# Side-chain recognition between a minibinder and a bacterial DUF47 family protein

Target sequence: MLSVFQSKGKEIQASLDSYLNRVEKSGLLFLEGVKAYLNKQDERLDIFCKDLSQLENEADELRREIKYKLYTYSLIPESRGDVLGLIETLDDVVDIAKKYVEQLSIERPFVPDCLEDLLLNLVELSQKAVEELVRGTRAFFTDIRIVNDYVNKVHFYEHEVDKLEEVIKRRIFSGDDIKDFCKKTHLRYFVERLAELSDVSEAVAERLAVYAIKRGL

Starting binder sequence: SSFMQEIVYDIDSHEMLEEMKKVTKELERMLKESGSKSERAKEILKEIRRLLPQALEKVEAAVDRRDIEKAYRIAESYRIRIDRLADEFEALL

Here is the predicted structure of the unmutated complex.
């Protein structure tokens, strides 16, 4: 009567892995979207916007599935709360990545050629922050002893993004690369928005560190 | 053991208990509806009815002590025993 047991716990494990893959991919598509924009590849940028929108929908579905299964099957409220709290905060990474690539495709700020490499480097460092955040999150589930190594890497990349953001903003306003004040403020807006991905990644990493401490007690 | 392994044991322990509850209810229905006169089938169902509350109590106790791997092993042990008895019961009907 009872057949071969099919582990619902293994299903949640697979769903969490799939969710984290989506978070990681959102950082990659964020980088590729900005690259496409800087290279004037409008059709590719449109594809990446669609991919990010679909990725957000898939992440939302996985989060709802994990939430339902944890509330339905978990016996331990504290463990359930930690998982749900963590994936809810990770959702901000996906949301930010989608939001600002879409906004970039709509508003199309002027980027002078001499600032393109600096902006691309800011976005590359931001993607690395997301990558280290995902690795830290996986470590939280598999080997809590190394979580703080990844949290520290997220802080490092966020700090590098902050420094580069300041450099770019000083170049926008003190240089001669842009004459039109509206173009200056429009680009400044996007430099600040694109840097938010690393800020959000750092905020999530700090929450991850708190959860790691709590479980170590 | 890792946090993920604890989550897996947690979820699977609960699922095994729910599965055993469902099987017990199904066997009760089958016996009632079959009209079977088998004393062995009645004895098997009585034994399953004795085992299920034991499983629930012991799993709950292990969860209360935060020994989730033990909760899983207890649930698995009772599931194997109930599965054997359920298979024998079904063969008699």
């Amino acid at each position: 009567m009872l057949s071969v047991f099919q582990s619902k716990g293994k299903e949640i494990q697979a769903s969490l892995d799939s969710y984290l893959n989506r978070v990681e991919k959102s950082g990659l598509l964020f980088l590729e979207g900005v690259k496409a924009y800087l290279n004037k590849q409008d059709e590719r940028l449109d594809i990446f916007c669609k991919d990010l929108s679909q990725l957000e929908n898939e992440a939302d579905e996985l989060r709802r599935e994990i939430k339902y299964k944890l509330y339905t099957y978990s016996l331990i409220p504290e463990s359930r709360g930690d998982v749900l709290g963590l994936i809810e905060t990770l959702d901000d990474v996906v949301d930010i990545a989608k939001k600002y690539v879409e906004q970039l495709s709509i508003e199309r700020p002027f980027v002078p050629d001499c600032l393109e490499d600096l902006l691309l480097n800011l976005v590359e460092l931001s993607q690395k922050a997301v990558e280290e955040l995902v690795r830290g999150t996986r470590a939280f589930f598999t080997d809590i002893r190394i979580v703080n190594d990844y949290v520290n890497k997220v802080h490092f990349y966020e700090h590098e993004v902050d420094k580069l953001e300041e450099v770019i903003k000083r170049r926008i306003f003190s240089g001669d690369d842009i004459k039109d004040f509206c173009k200056k403020t429009h680009l400044r807006y996007f430099v600040e928005r694109l840097a938010e991905l690393s800020d959000v990644s750092e905020a999530v990493a700090e929450r991850l560190a708190v959860y790691a401490i709590k479980r170590g007690l | 053991s890792s946090f993920m392994q604890e989550i897996v044991y947690d979820i699977d322990s609960h699922e095994m208990l729910e599965e055993m509850k469902k099987v017990t209810k199904e066997l009760e229905r089958m016996l009632k509806e079959s009209g079977s006169k088998s004393e062995r089938a009645k004895e098997i169902l009585k034994e399953i009815r004795r085992l299920l509350p034991q499983a629930l109590e012991k799993v709950e106790a292990a969860v209360d002590r935060r020994d989730i791997e033990k909760a899983y092993r207890i649930a698995e042990s009772y599931r194997i025993r109930i599965d054997r008895l359920a298979d024998e019961f079904e063969a008699l009907l």

The target was a bacterial DUF47 family protein, and the binder a helical protein of 93 residues. The site comprised the target's N-terminal loop (M1 to S7), the helix following it, the stretch from Y73 to I76, and a largely hydrophobic patch around V83, F140 and F141. The binder's first helix made most of the contacts, while its third helix met the N-terminal loop. All structures and binding effects described here were computed rather than measured. Each variant was built on the incumbent, the best design up to that point, and compared with it.

Variant 1. M4V+R79Y was classified as affinity-reducing in the prediction. In the first helix, valine kept methionine's contacts with target Q13 and F141 but no longer reached L16. In the third, tyrosine preserved arginine's contacts with target L2, S3 and F5. The shorter reach at position 4 was a plausible cause, and the starting design remained the incumbent.

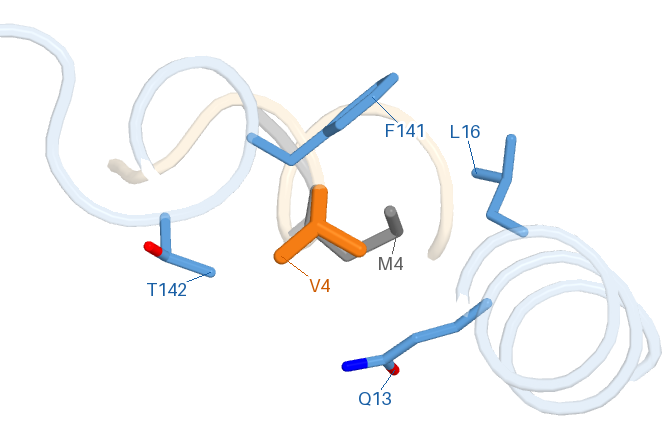
M4V beside target Q13, L16 and F141, with the old side chain gray, the new one orange and target residues blue. In every panel, a dashed line is a polar contact in that particular model; some don't hold up in repeat predictions, and the text doesn't count them.

Variant 2. In the computational screen, E6R+V23A was predicted to strengthen binding. Both substitutions lay in the first helix. Arginine gave up glutamate's salt bridge to target R215 and found no steady partner, while alanine kept target L2 but lost M1. Binder S2 and D10 gained hydrogen bonds to the target backbone, which may have outweighed these losses. Both substitutions were carried forward.

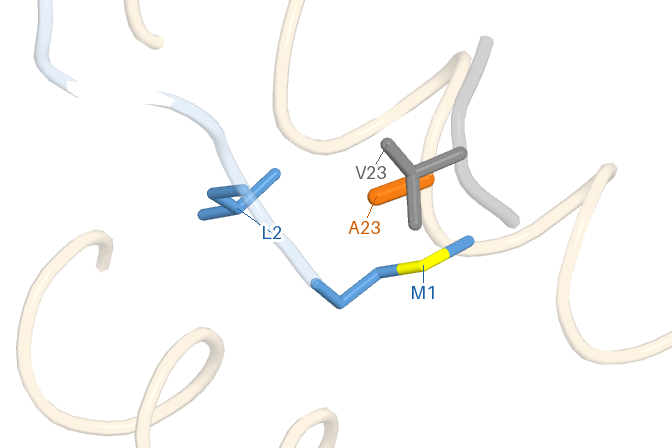
V23A beside target M1 and L2.

Variant 3. With D10E+D83F, the binder was expected to bind better. The longer glutamate stayed against target L75 and I76, although it lost hydrogen bonds to S74 and the L75 backbone. In the third helix, phenylalanine gave up aspartate's hydrogen bond to the backbone of target L2 but offered that leucine a nonpolar face. This match may have helped, though neighboring contacts also shifted. The variant became the incumbent.

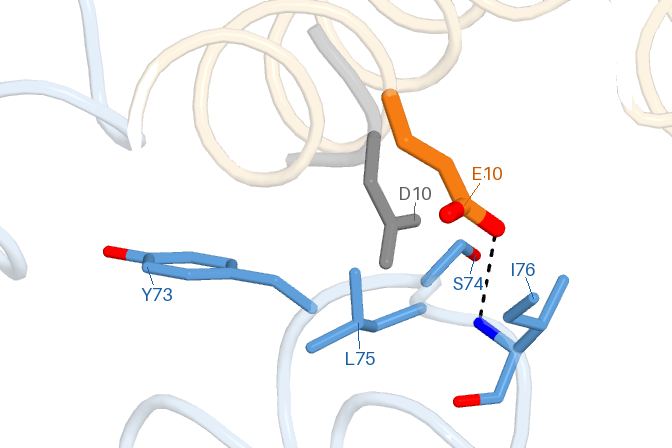
D10E beside target S74, L75 and I76.

Variant 4. For F83Y+A86R, predicted affinity was similar to the incumbent's. Tyrosine moved from target L2 to S3, and arginine hydrogen-bonded to S3 where alanine had only grazed M1. Binder I80 picked up L2, while D87 lost its hydrogen bond to that residue. The exchanges apparently balanced, and neither substitution was kept.

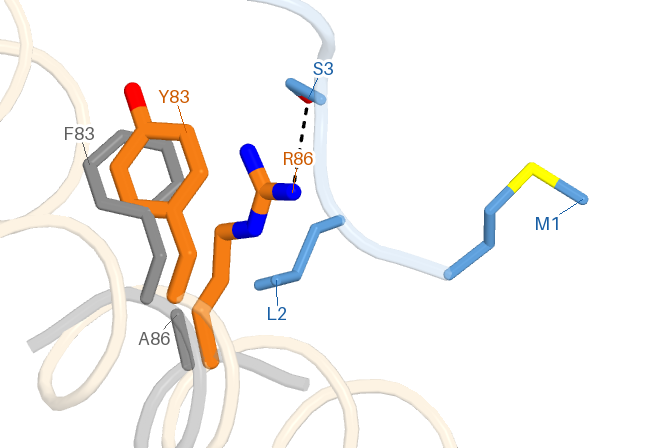
F83Y+A86R beside target M1, L2 and S3.

Variant 5. Introducing F3I+R79T lowered predicted binding sharply. Near the start of the first helix, F3 had touched target S79, V83, F140, F141 and R215; the smaller isoleucine missed S79 and V83. Threonine lost arginine's contact with target F5 and its hydrogen bond to the S3 backbone. Either loss of reach could have been costly, and the variant was discarded.

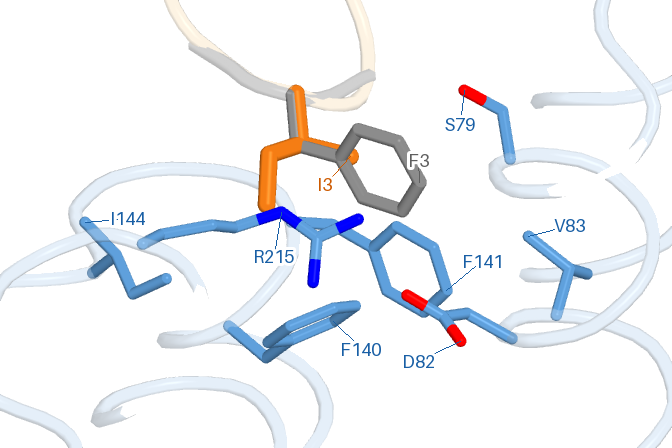
F3I beside target S79, V83, F140, F141 and R215.

Variant 6. I11Q+M16Y greatly weakened modelled binding, and the binder could no longer be placed reliably. In the incumbent's first helix, I11 had rested against target K8, G9 and Y73, and M16 against F5. A polar amide may have suited the first spot poorly, or a rigid ring the second. The incumbent stood.

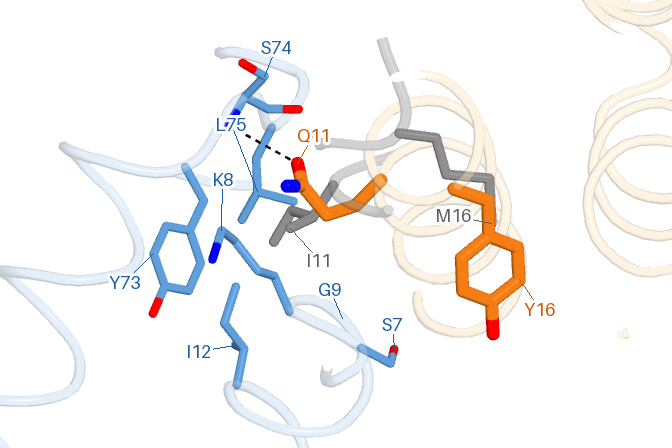
I11Q+M16Y, with target K8, G9, I12 and Y73.

Variant 7. F3N+E90I was classified as strongly affinity-reducing by computation. Asparagine hydrogen-bonded to the backbone of target F140 and still touched F141, but abandoned S79, V83 and R215. Position 90, late in the third helix, only brushed target M1 before and after. Loss of the aromatic ring was therefore the likelier cause, consistent with variant 5. The pair was dropped.

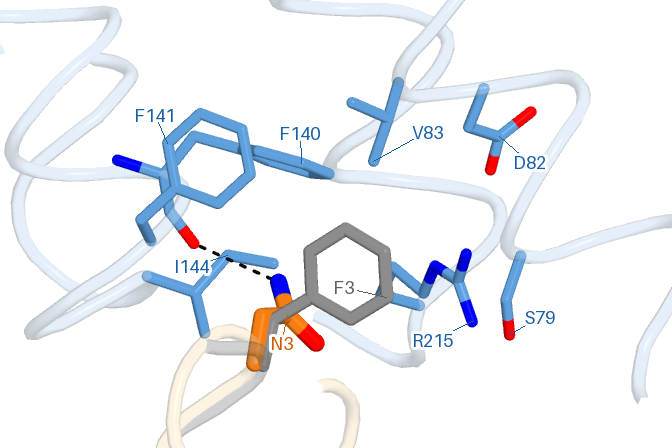
F3N beside target V83, F140, F141 and R215.

Variant 8. I7A+R79D was predicted to weaken binding severely, and yielded no dependable complex. In the incumbent, I7 of the first helix had touched target L75, and R79 had engaged S3 and F5. Both side chains were shortened and one charge was reversed, so the damage could not be assigned to either. Neither was retained.

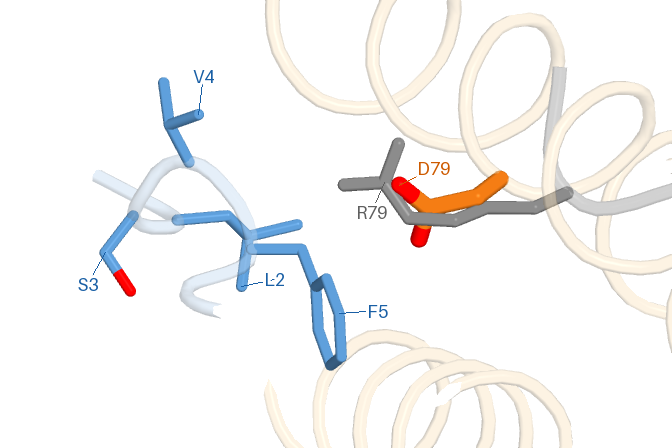
R79D beside target L2, S3 and F5.

Variant 9. With M16F+R79K, the binder was expected to bind worse. Phenylalanine still met target F5, but lysine scarcely did and lacked arginine's hydrogen bond to the S3 backbone. Binder E15 and F83 also lost contacts. Keeping a positive charge at position 79 was not enough to preserve the arrangement in this pairing, and the incumbent stayed.

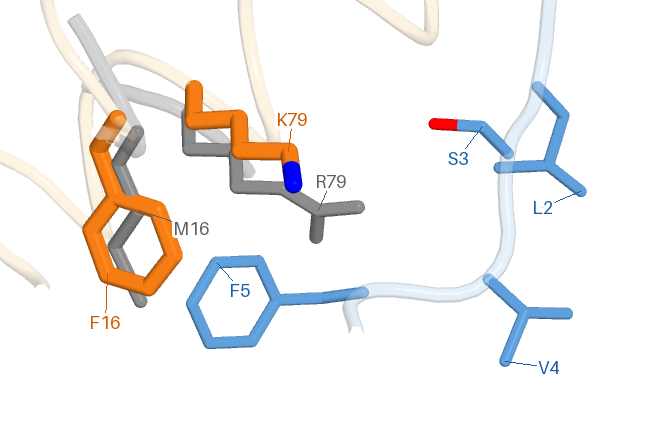
M16F+R79K beside target S3 and F5.

Variant 10. For E15Q+I68L, predicted affinity was higher than the incumbent's. In the first helix, glutamine left target Y73, kept F5 and K8, and formed hydrogen bonds to the backbone of Q6 and K8; unlike a carboxylate, an amide can donate such bonds as well as accept them. In the third helix, leucine reached target I76, where isoleucine had made no steady contact. Either could have contributed, and both were carried forward.

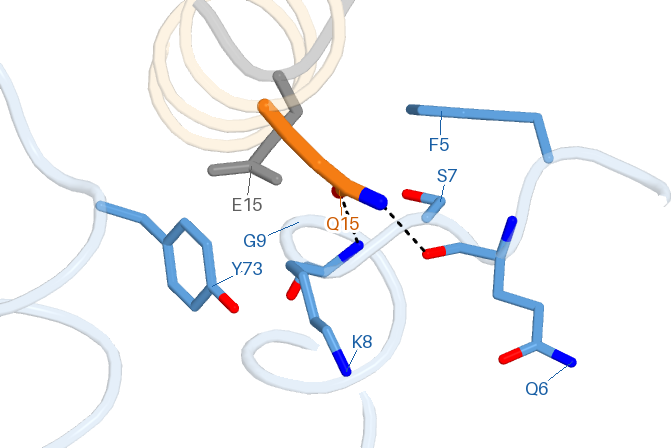
E15Q beside target F5, Q6, K8 and Y73.

Variant 11. Introducing S2T+R79Y left predicted binding about intact. At the binder's N-terminus, threonine kept target T142 but lost serine's hydrogen bond to the F141 backbone. Tyrosine, like arginine, lay against target F5. This tolerance pointed toward M4V as the liability in variant 1, although the backgrounds differed. The incumbent was retained.

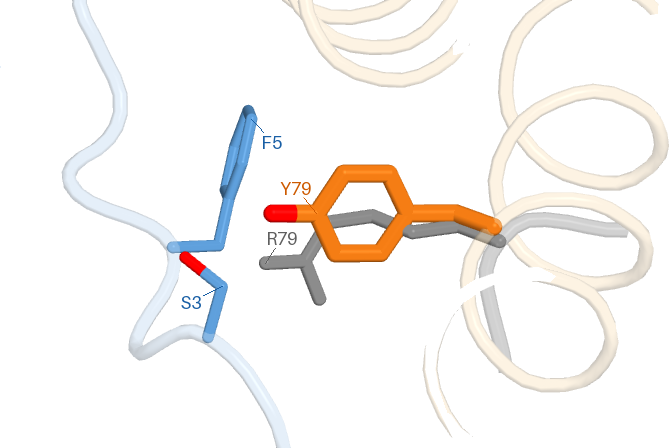
R79Y beside target S3 and F5.

Variant 12. I7V+D12Y greatly weakened modelled binding and left the binder's position uncertain. In the incumbent, I7 had touched target F141, while D12, midway along the first helix, had hydrogen-bonded to target S7 and the backbone of K8 and G9. A bulky tyrosine probably could not reproduce that compact network, though the shorter valine may also have mattered. The variant was set aside.

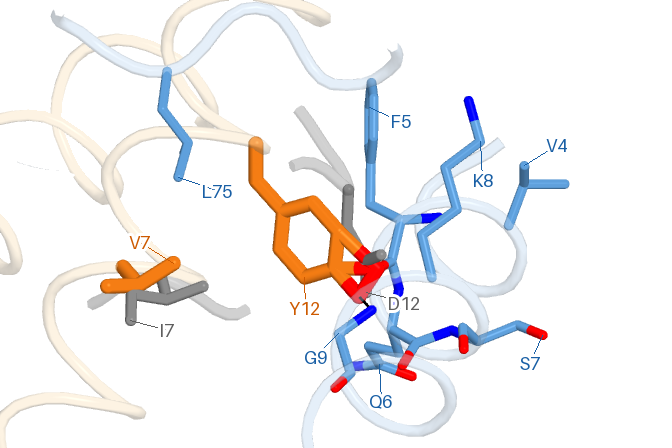
I7V+D12Y, with target F5, S7, K8 and G9.

Variant 13. R79L+D87Q was classified as affinity-reducing in the prediction. Leucine met target L2 instead of F5, and binder E19 lost F5 too. Further along the third helix, glutamine gave up aspartate's marginal contact with target L2. Reduced coverage of F5 was a plausible explanation, and neither substitution was adopted.

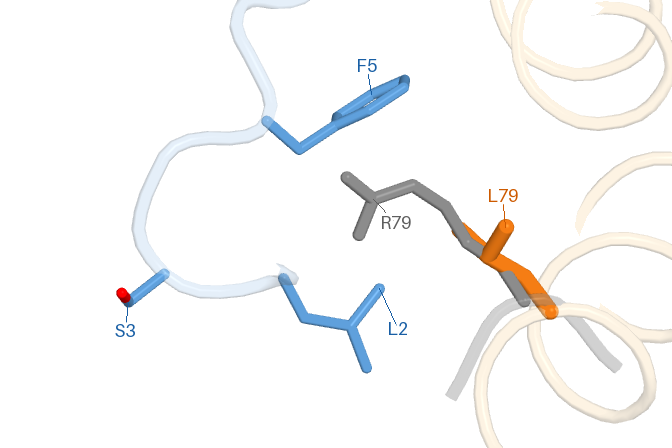
R79L beside target L2, S3 and F5.

Variant 14. In the screen, F83V+E90Y was predicted to leave binding essentially unchanged. Valine maintained the contact with target L2, and tyrosine that with M1. Position 83 thus seemed not to require an aromatic ring, and position 90 appeared permissive. The incumbent remained.

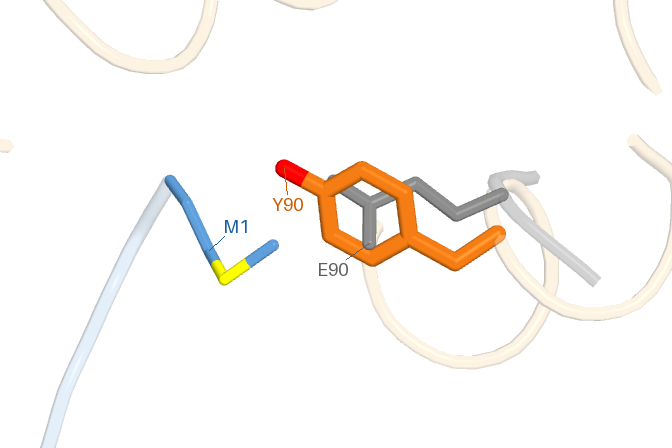
E90Y beside target M1.

Variant 15. With E10L+D12Q, the binder was expected to bind far worse, and no reliable arrangement emerged. In the incumbent, E10 had hydrogen-bonded to target S74 and the backbone of L75 and I76, which a leucine side chain cannot do. Glutamine lengthened and neutralized D12, the partner of target S7, K8 and G9. Two polar networks were probably disturbed at once, and the variant was discarded.

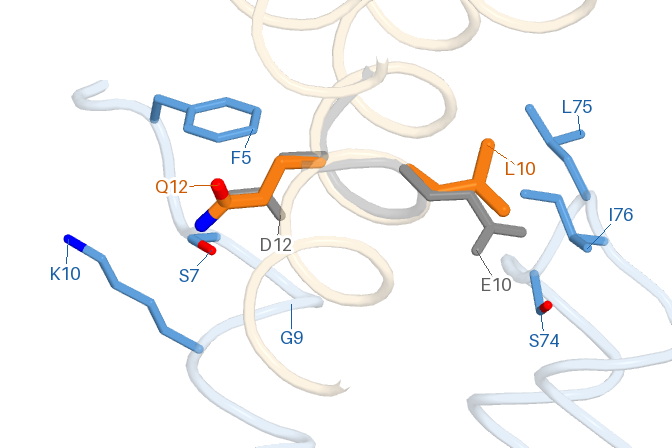
E10L+D12Q laid onto the incumbent's pose, with target S7, G9, S74, L75 and I76.

Variant 16. For E19I+R66H, predicted affinity was lower than the incumbent's. Isoleucine in the first helix still touched target F5, whereas histidine, in the loop before the third helix, retained little of arginine's contact with target I76. That loss may have contributed, but the contacts explained the result only weakly. The pair was not kept.

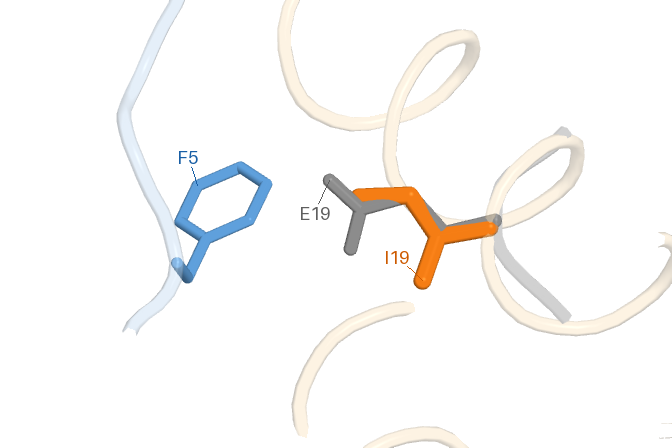
E19I beside target F5.

The best design overall was variant 10, which carried E6R+D10E+E15Q+V23A+I68L+D83F. It was predicted to bind far better than the starting design, with a confidently modelled interface.

Final binder sequence: SSFMQRIVYEIDSHQMLEEMKKATKELERMLKESGSKSERAKEILKEIRRLLPQALEKVEAAVDRRDLEKAYRIAESYRIRIFRLADEFEALL

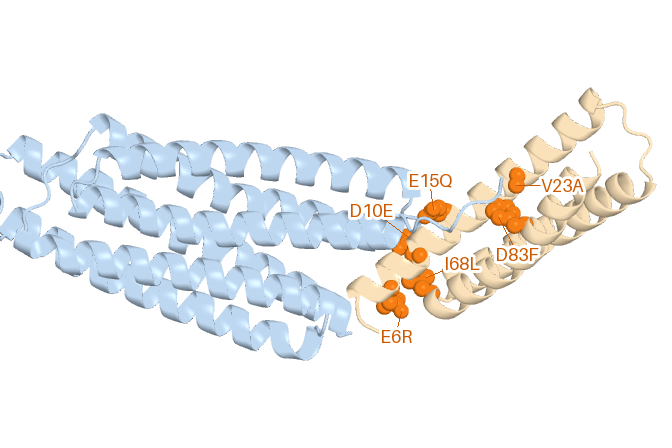
The final complex, with the target pale blue, the binder pale orange and side chains differing from the start as orange spheres.

Because substitutions came in pairs, the preferences of individual positions remained inferences. The predictions favored a first helix with an aromatic ring at position 3 for the target's V83, F140 and F141 patch, supported by sizeable nonpolar side chains at 4, 7 and 11. Along the same helix they favored hydrogen bonding to the target's exposed backbone: glutamate at 10 for S74 to I76, aspartate at 12 for S7 to G9, and glutamine at 15 for Q6 and K8.

Around this core, the predictions favored methionine at 16 and arginine or tyrosine at 79 against target F5, arginine at 66 and leucine at 68 against target I76, and a nonpolar residue at 83 near target L2. Binder positions 2, 86 and 90 tolerated change, and the salt bridge to target R215 was dispensable. The changes to avoid were those found in variants with weaker predicted binding, chiefly shrinking the nonpolar side chains at 3, 4 and 7, making 11 polar, replacing the carboxylates at 10 and 12, putting a ring at 16, or choosing a residue at 79 that lost its hold on target F5.